# Antibody Fv edits against a phage gp6-like head-tail connector protein

Target, phage gp6-like head-tail connector protein (residues unprefixed): MTDADILVILKVDLQLSTTALDDYLSALIASAKEYIATEGIVLSTSTGDAMLVEMYAAYLYRQRREKVVAMPRMLRWALNNRLFEQKVGD

Starting Fv (heavy chain H: and light chain L:, each numbered sequentially): VH: QVKLQQSGAEFVKAGASVKLSCKTSGYNFLVLNLHWVKQSPGQGLEWIGEIGVYDEETNYNQKFKGKATLTVDKSSSTAYMHLNSLTSEDSAVYYCTSGHGILDSWGQGTTVTVSS VL: DIELTQSPLSLPVSLGDQASISCTSSQSLVDSYGTTLLHWYLQKPGQSPKLLIYTVSDRASGVPDRFSGSGSGTDFTLKISRVEAADLGIYFCSQSLGDTYTFGGGTKLEIK

Co-folded model of the target and the binder:
Amino acid sequence: MTDADILVILKVDLQLSTTALDDYLSALIASAKEYIATEGIVLSTSTGDAMLVEMYAAYLYRQRREKVVAMPRMLRWALNNRLFEQKVGD
Amino acid sequence: QVKLQQSGAEFVKAGASVKLSCKTSGYNFLVLNLHWVKQSPGQGLEWIGEIGVYDEETNYNQKFKGKATLTVDKSSSTAYMHLNSLTSEDSAVYYCTSGHGILDSWGQGTTVTVSS
Amino acid sequence: DIELTQSPLSLPVSLGDQASISCTSSQSLVDSYGTTLLHWYLQKPGQSPKLLIYTVSDRASGVPDRFSGSGSGTDFTLKISRVEAADLGIYFCSQSLGDTYTFGGGTKLEIK
Repeated sequence: MTDADILVILKVDLQLSTTALDDYLSALIASAKEYIATEGIVLSTSTGDAMLVEMYAAYLYRQRREKVVAMPRMLRWALNNRLFEQKVGD
Repeated sequence: QVKLQQSGAEFVKAGASVKLSCKTSGYNFLVLNLHWVKQSPGQGLEWIGEIGVYDEETNYNQKFKGKATLTVDKSSSTAYMHLNSLTSEDSAVYYCTSGHGILDSWGQGTTVTVSS
Repeated sequence: DIELTQSPLSLPVSLGDQASISCTSSQSLVDSYGTTLLHWYLQKPGQSPKLLIYTVSDRASGVPDRFSGSGSGTDFTLKISRVEAADLGIYFCSQSLGDTYTFGGGTKLEIK
């Protein structure tokens, strides 16, 4: 899946219909990839990794609007599981 | 990590204005939320306000409304704070900092000295 | 505005001592997600403030485990189990629940 595909899904997830935020949301997608990399995860182009990027980007968006500091449990679980799968696959 | 480089010390006369800058690097500017914090000599920290880079929306501490104006320049990845009608009470170190709820990256500070 | 009151204002210690710094909030700092938005910063001599502890007890990246935060309700504590020279400076608590961020008045940790 491409970043353009991720953007489409992210906008649906956030219930956004405008294109006025597209540059901002694309920046959040790029930031999400950087944060995921700091967890030690080497992202692939798989659909599973694209969904992880989307989930993280949605968290970054909501964090900014609601001053949320704590990561959602589902996101933390998804990150931990993905890192575990990577380490076992090595 | 975002890096914040602030402009140099300012020595200005009472009644003048000053515009402080905070150049960012090492992170996408559009996703940043920038804050400014005042530290007077021998005093604690006072939060001045914040600006979201993307929407340029500001939120000010009521104490600083009318004193401080926050802006950003997306093309240069730089945040600005304009302080007007300076008095000796405005002599302080001013920090730019970034974060969402938590202020996790800080500039080096800019000293403003206001003379009569 | 939410007021934060720190004590003591000055805390003289010997290296290797345990140190304890208090922060009291004028109201609850719990957000709608159940997270308590009380943070600690350290400003070392000649430096900018730096995040030390966030959300009461979570250490920022690179902060050693001799720093611990705790608290409930409106009363919060920062503890340093064995003070090192690098720990000297001014400690500030901060809250990010309100529309206006506020800081405690600071606690200077200094050598006896």

All structures and binding outcomes described here are predicted by computation, and none has been measured.

## The heavy-chain loops and the target surface from A20 to Y35

Round 1 makes the edit H:Y54→N in CDR-H2, where the tyrosine lies against L21 and Y24 and hydrogen-bonds to the A20 backbone. The edit is predicted to be harmful, so the starting design remains the template, meaning the best design so far. Asparagine retains only the Y24 contact, probably because it is too short to span this patch.

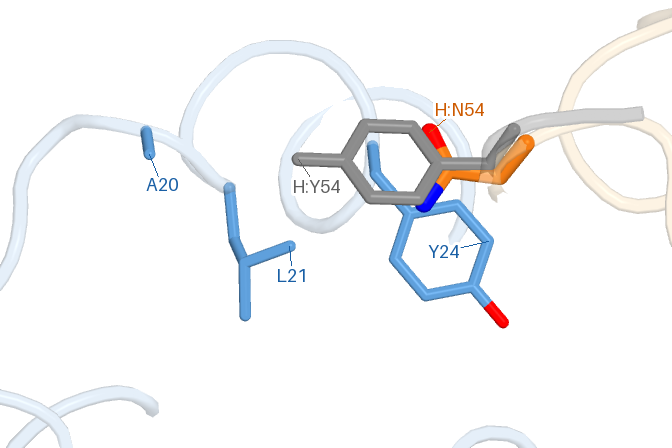
H:Y54→N beside A20, L21 and Y24, with the old side chain gray, the new one orange and target residues blue. These views use one predicted model apiece and draw its polar contacts as dashes; the text follows the consensus of the predictions, so the two can differ.

Round 2 tries H:V31→I in CDR-H1. The valine contacts A27 and L28 and makes a backbone hydrogen bond to R64. Isoleucine comes out ahead in the prediction and enters the template. It keeps those contacts and adds Y24, although H:Y27 stops packing against Y35. The extra carbon may fill the space along this helix better.

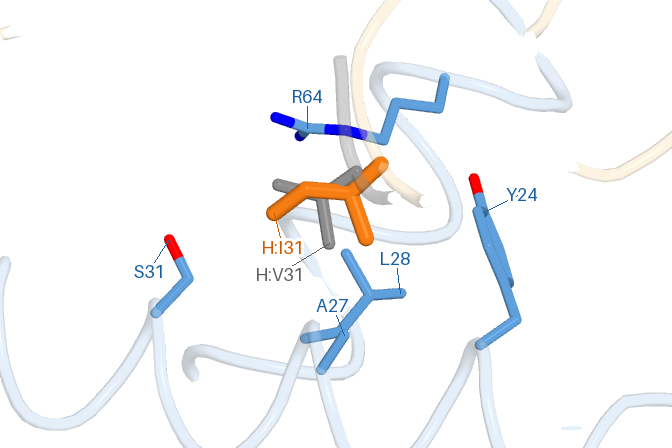
H:V31→I with Y24, A27, L28, S31 and R64.

Round 3 pairs H:G26→D with H:Y27→V. The glycine has no lasting target contact, while the tyrosine hydrogen-bonds to S31 and Y35. The pair is predicted to be beneficial, and both edits are carried forward. H:D26 makes no regular contact, and H:V27 only grazes Y35. Elsewhere, H:D55 gains a salt bridge to R64, while H:I31 loses its Y24 contact and its bond to R64. The loops may settle differently, but neither edit can be credited alone.

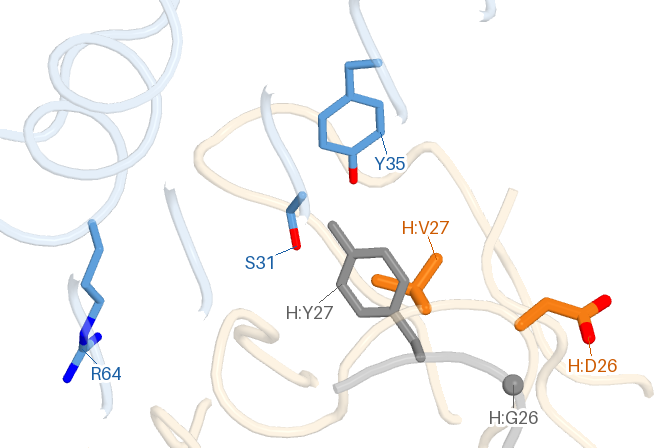
H:G26→D and H:Y27→V with S31, Y35 and R64.

In round 4, H:L30→F replaces a leucine that brushes Y24 and A27. The variant falls far behind in the prediction. Phenylalanine touches the same residues just as lightly, H:N28 gains a hydrogen bond to S31, and H:I102 loses V69. The bulkier ring may shift the Fv without adding useful packing.

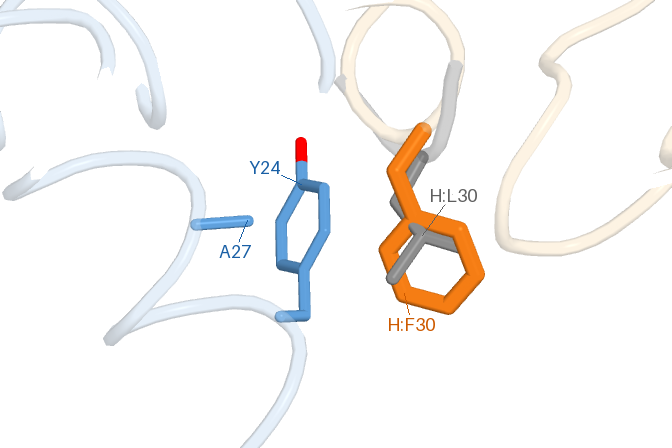
H:L30→F beside Y24 and A27.

Round 5 applies the reversion H:I31→V where isoleucine now rests on A27, L28 and S31. This is predicted to be deleterious, and isoleucine stays. Valine reaches the same three residues, so the difference may lie in how snugly the larger side chain fits.

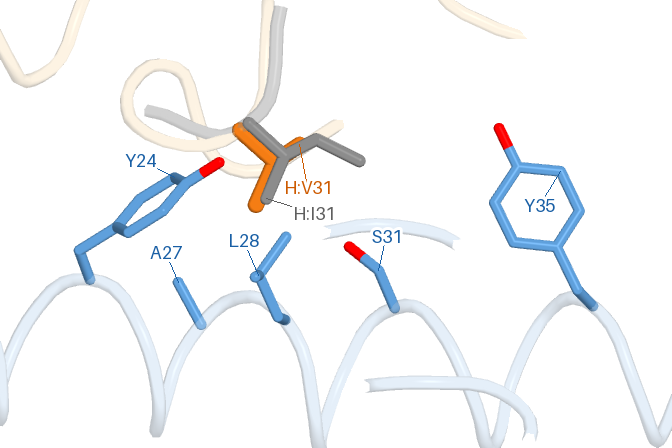
H:I31→V with Y24, A27, L28, S31 and Y35.

## Both chains and the target segment from Q63 to A70

Round 6 combines H:L30→T and H:N33→S in CDR-H1. The leucine skims Y24 and A27, and the asparagine hydrogen-bonds to R64. Together they come out behind in the prediction. Threonine settles against A27, but serine scarcely reaches R64. The lost hydrogen bond is a plausible cause, though the edits are not separated.

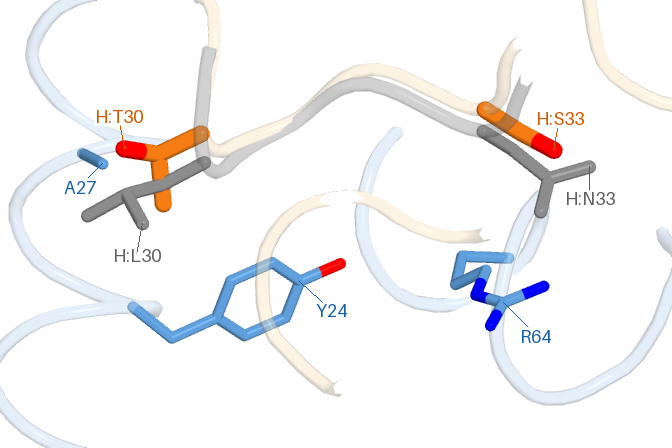
H:L30→T and H:N33→S with Y24, A27 and R64.

Round 7 introduces H:D55→E in CDR-H2 and L:Y33→S in CDR-L1. The aspartate forms salt bridges with R64 and R65, while the tyrosine covers V68 and hydrogen-bonds to the E66 backbone. The combination is predicted to be very harmful. Glutamate keeps only the R65 bridge, serine has no stable contact, and L:L37 loses V69. A new backbone hydrogen bond between L:S96 and K67 apparently cannot offset losses on both chains.

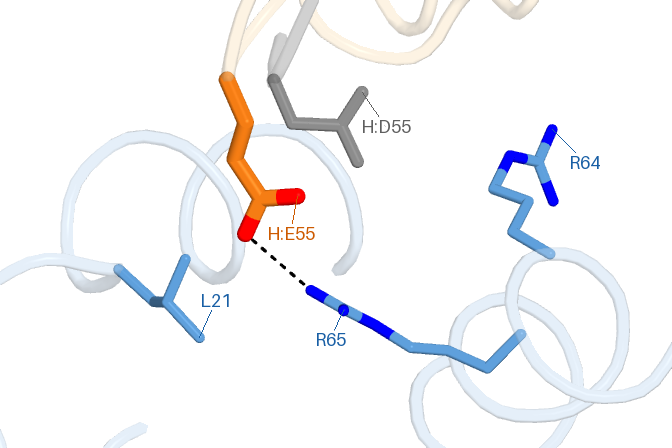
H:D55→E with L21, R64 and R65.

Round 8 makes L:T55→I in CDR-L2, where threonine only just meets V69. The edit is predicted to be helpful and joins the template. Isoleucine packs against A70, and across the interface H:L30 gains A27 and H:I31 gains Y35. A larger, nonpolar side chain probably suits this hydrophobic stretch of target loop.

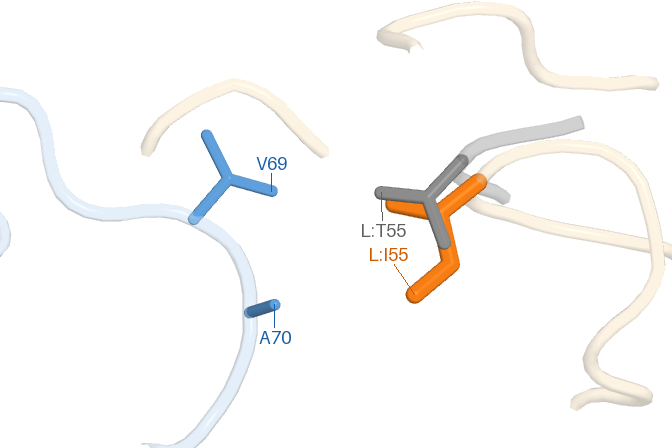
L:T55→I beside V69 and A70.

Round 9 tests H:H100→R in CDR-H3, whose histidine sits against Q63 and R64. The prediction puts it far behind the template. Arginine keeps both partners, reaches K67 and hydrogen-bonds to the R64 backbone, while the light chain gains hydrogen bonds to E66 and K67. However, H:L30 loses A27, and H:I31 loses S31 and Y35. A long cation among basic target residues may displace the Fv at the expense of this CDR-H1 packing.

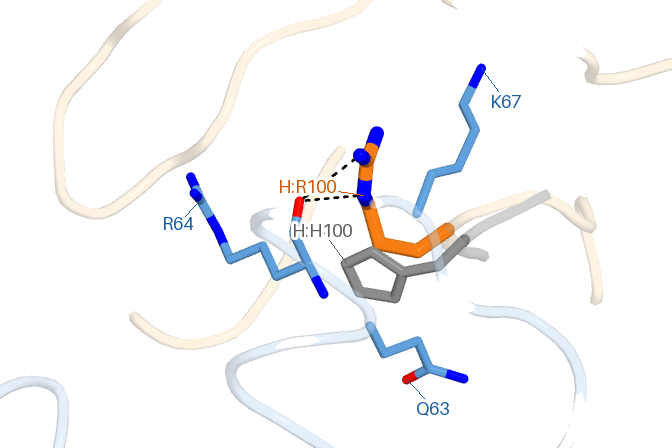
H:H100→R with Q63, R64 and K67.

Round 10 joins H:D55→H with H:H100→F, replacing the aspartate that bridges R64 and R65 and the histidine lying on Q63 and R64. The pair is predicted to be deleterious. Phenylalanine preserves the histidine's contacts, but H:H55 merely brushes L21 and R65. H:Y54 gains contacts with D23 and H:I31 a backbone bond to R64, while the same CDR-H1 packing disappears as in round 9. Losing the salt bridges is a likely cost, although either edit could contribute.

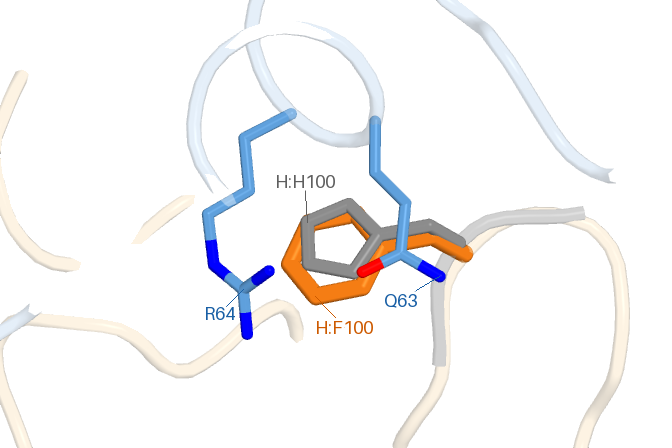
H:H100→F beside Q63 and R64.

Round 11 brings together H:G52→Q, at a glycine marginally touching R64, and L:Y33→I, at the tyrosine engaging E66 and V68. They come out far behind in the prediction. Glutamine hardly touches R64, and isoleucine holds no persistent contact. Backbone hydrogen bonds form from H:I31 to R64 and L:G98 to K67, but CDR-H1 again loses packing. As in round 7, removal of the aromatic ring may matter, though neither round isolates it.

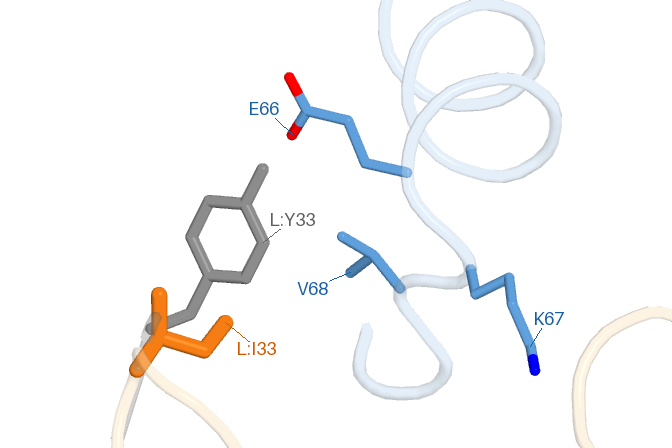
L:Y33→I with E66, K67 and V68.

## The light-chain loops and CDR-H2

Round 12 places L:D99→W in CDR-L3, where the aspartate has no consistent target partner. The edit is predicted to be neutral, and the template is unchanged. Tryptophan lies against K67, but this apparently peripheral contact brings no clear advantage.

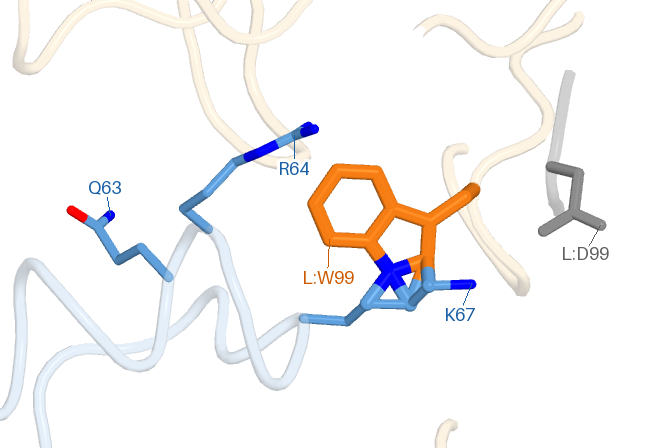
L:D99→W with Q63, R64 and K67.

In round 13, L:Y33→F removes the hydroxyl from the tyrosine that bonds to the E66 backbone and rests on V68. It is predicted to be harmless, but is not adopted. Phenylalanine loses the hydrogen bond and keeps V68, suggesting that the ring matters more than its hydroxyl.

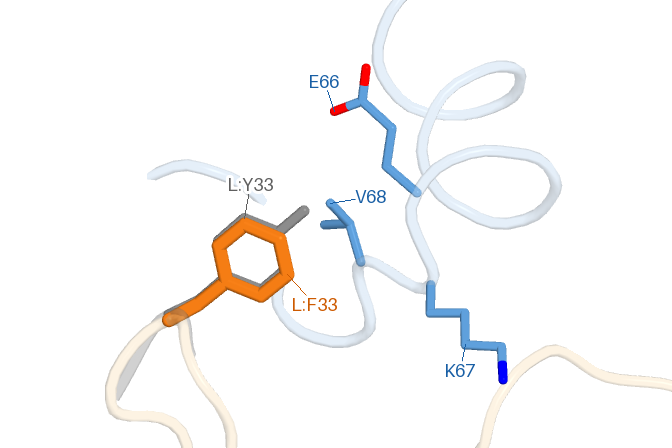
L:Y33→F with E66, K67 and V68.

Round 14 makes H:Y54→P at the tyrosine spanning A20, L21 and Y24. This is predicted to be strongly deleterious. Proline contacts Y24 and R64 but gives up A20 and L21. H:L30 moves from A27 to D23 and Y24, and H:I31 loses S31 and Y35. Like asparagine, proline probably lacks the necessary reach, and it may also distort the loop.

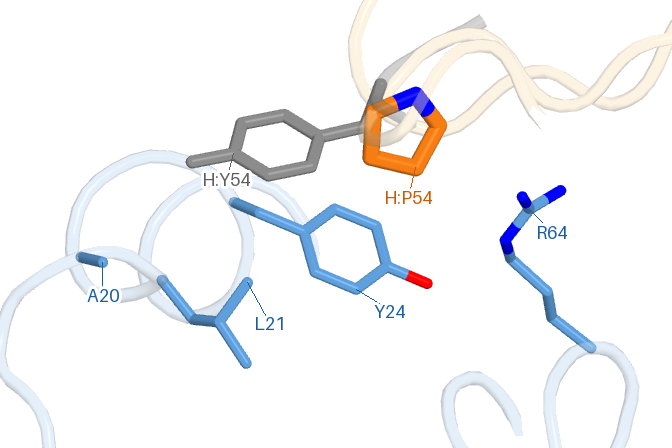
H:Y54→P with A20, L21, Y24 and R64.

Round 15 tries L:L37→I at a CDR-L1 leucine that contacts V69. The variant comes out level in the prediction, and leucine is retained. Isoleucine also meets V69, so either aliphatic shape seems adequate.

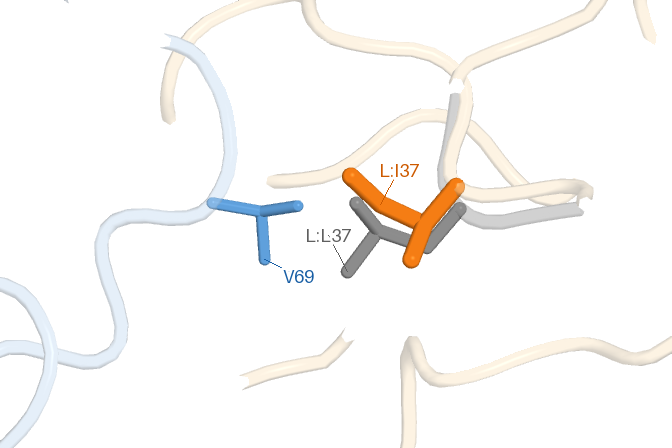
L:L37→I beside V69.

Round 16 combines H:G52→L and H:Y54→R. The glycine lightly touches R64, and the tyrosine engages A20, L21 and Y24. The pair lands far behind in the prediction. The variant cannot be placed reliably on the target, so contacts cannot explain the result.

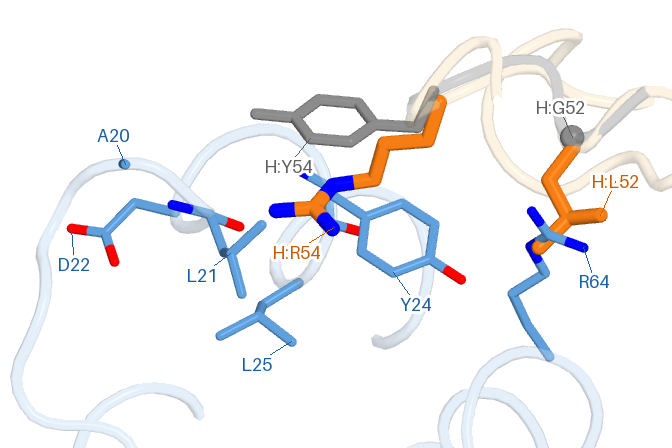
H:G52→L and H:Y54→R laid onto the template's pose, with A20, L21, D22, Y24, L25 and R64.

## The whole interface

The best design is the template from round 8, carrying H:G26→D, H:Y27→V, H:V31→I and L:T55→I. It comes out far ahead of the starting Fv in the prediction, with a confidently modelled interface.

Final Fv: VH: QVKLQQSGAEFVKAGASVKLSCKTSDVNFLILNLHWVKQSPGQGLEWIGEIGVYDEETNYNQKFKGKATLTVDKSSSTAYMHLNSLTSEDSAVYYCTSGHGILDSWGQGTTVTVSS VL: DIELTQSPLSLPVSLGDQASISCTSSQSLVDSYGTTLLHWYLQKPGQSPKLLIYIVSDRASGVPDRFSGSGSGTDFTLKISRVEAADLGIYFCSQSLGDTYTFGGGTKLEIK

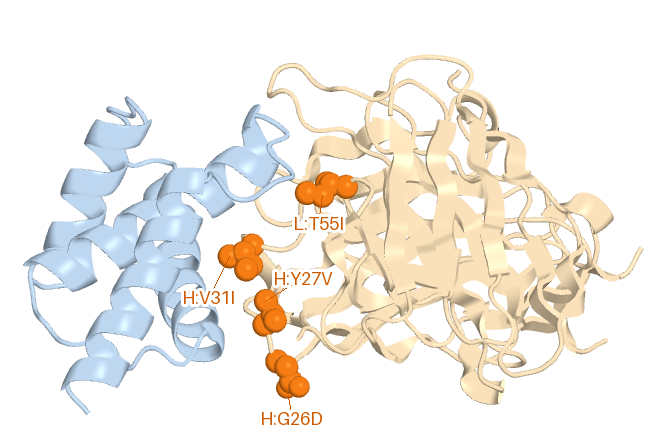
The final complex, with the target pale blue, the binder pale orange and side chains that differ from the start as orange spheres.

The predictions favor nonpolar packing on two target patches, with polar partners for the arginines between them. On the first patch, isoleucine outperforms valine at H:31, covering A27, L28, S31 and Y35, while H:Y54 spans A20, L21 and Y24. On the second, they favor an aromatic ring at L:33 for V68, aliphatic side chains at L:37 and H:102 for V69, and isoleucine at L:55 for A70. Between these, H:D55 pairs with R64 and R65, H:E57 and H:N33 also engage R64, and H:H100 lies against Q63 and R64. Support for H:N33 and H:D55 comes only from paired edits, and H:E57 and H:I102 are untested.

The predictions argue against replacing H:Y54, placing phenylalanine at H:30 or arginine at H:100, and weakening the polar contacts around R64. Added hydrogen bonds to E66 or K67 do not appear to compensate for lost hydrophobic packing.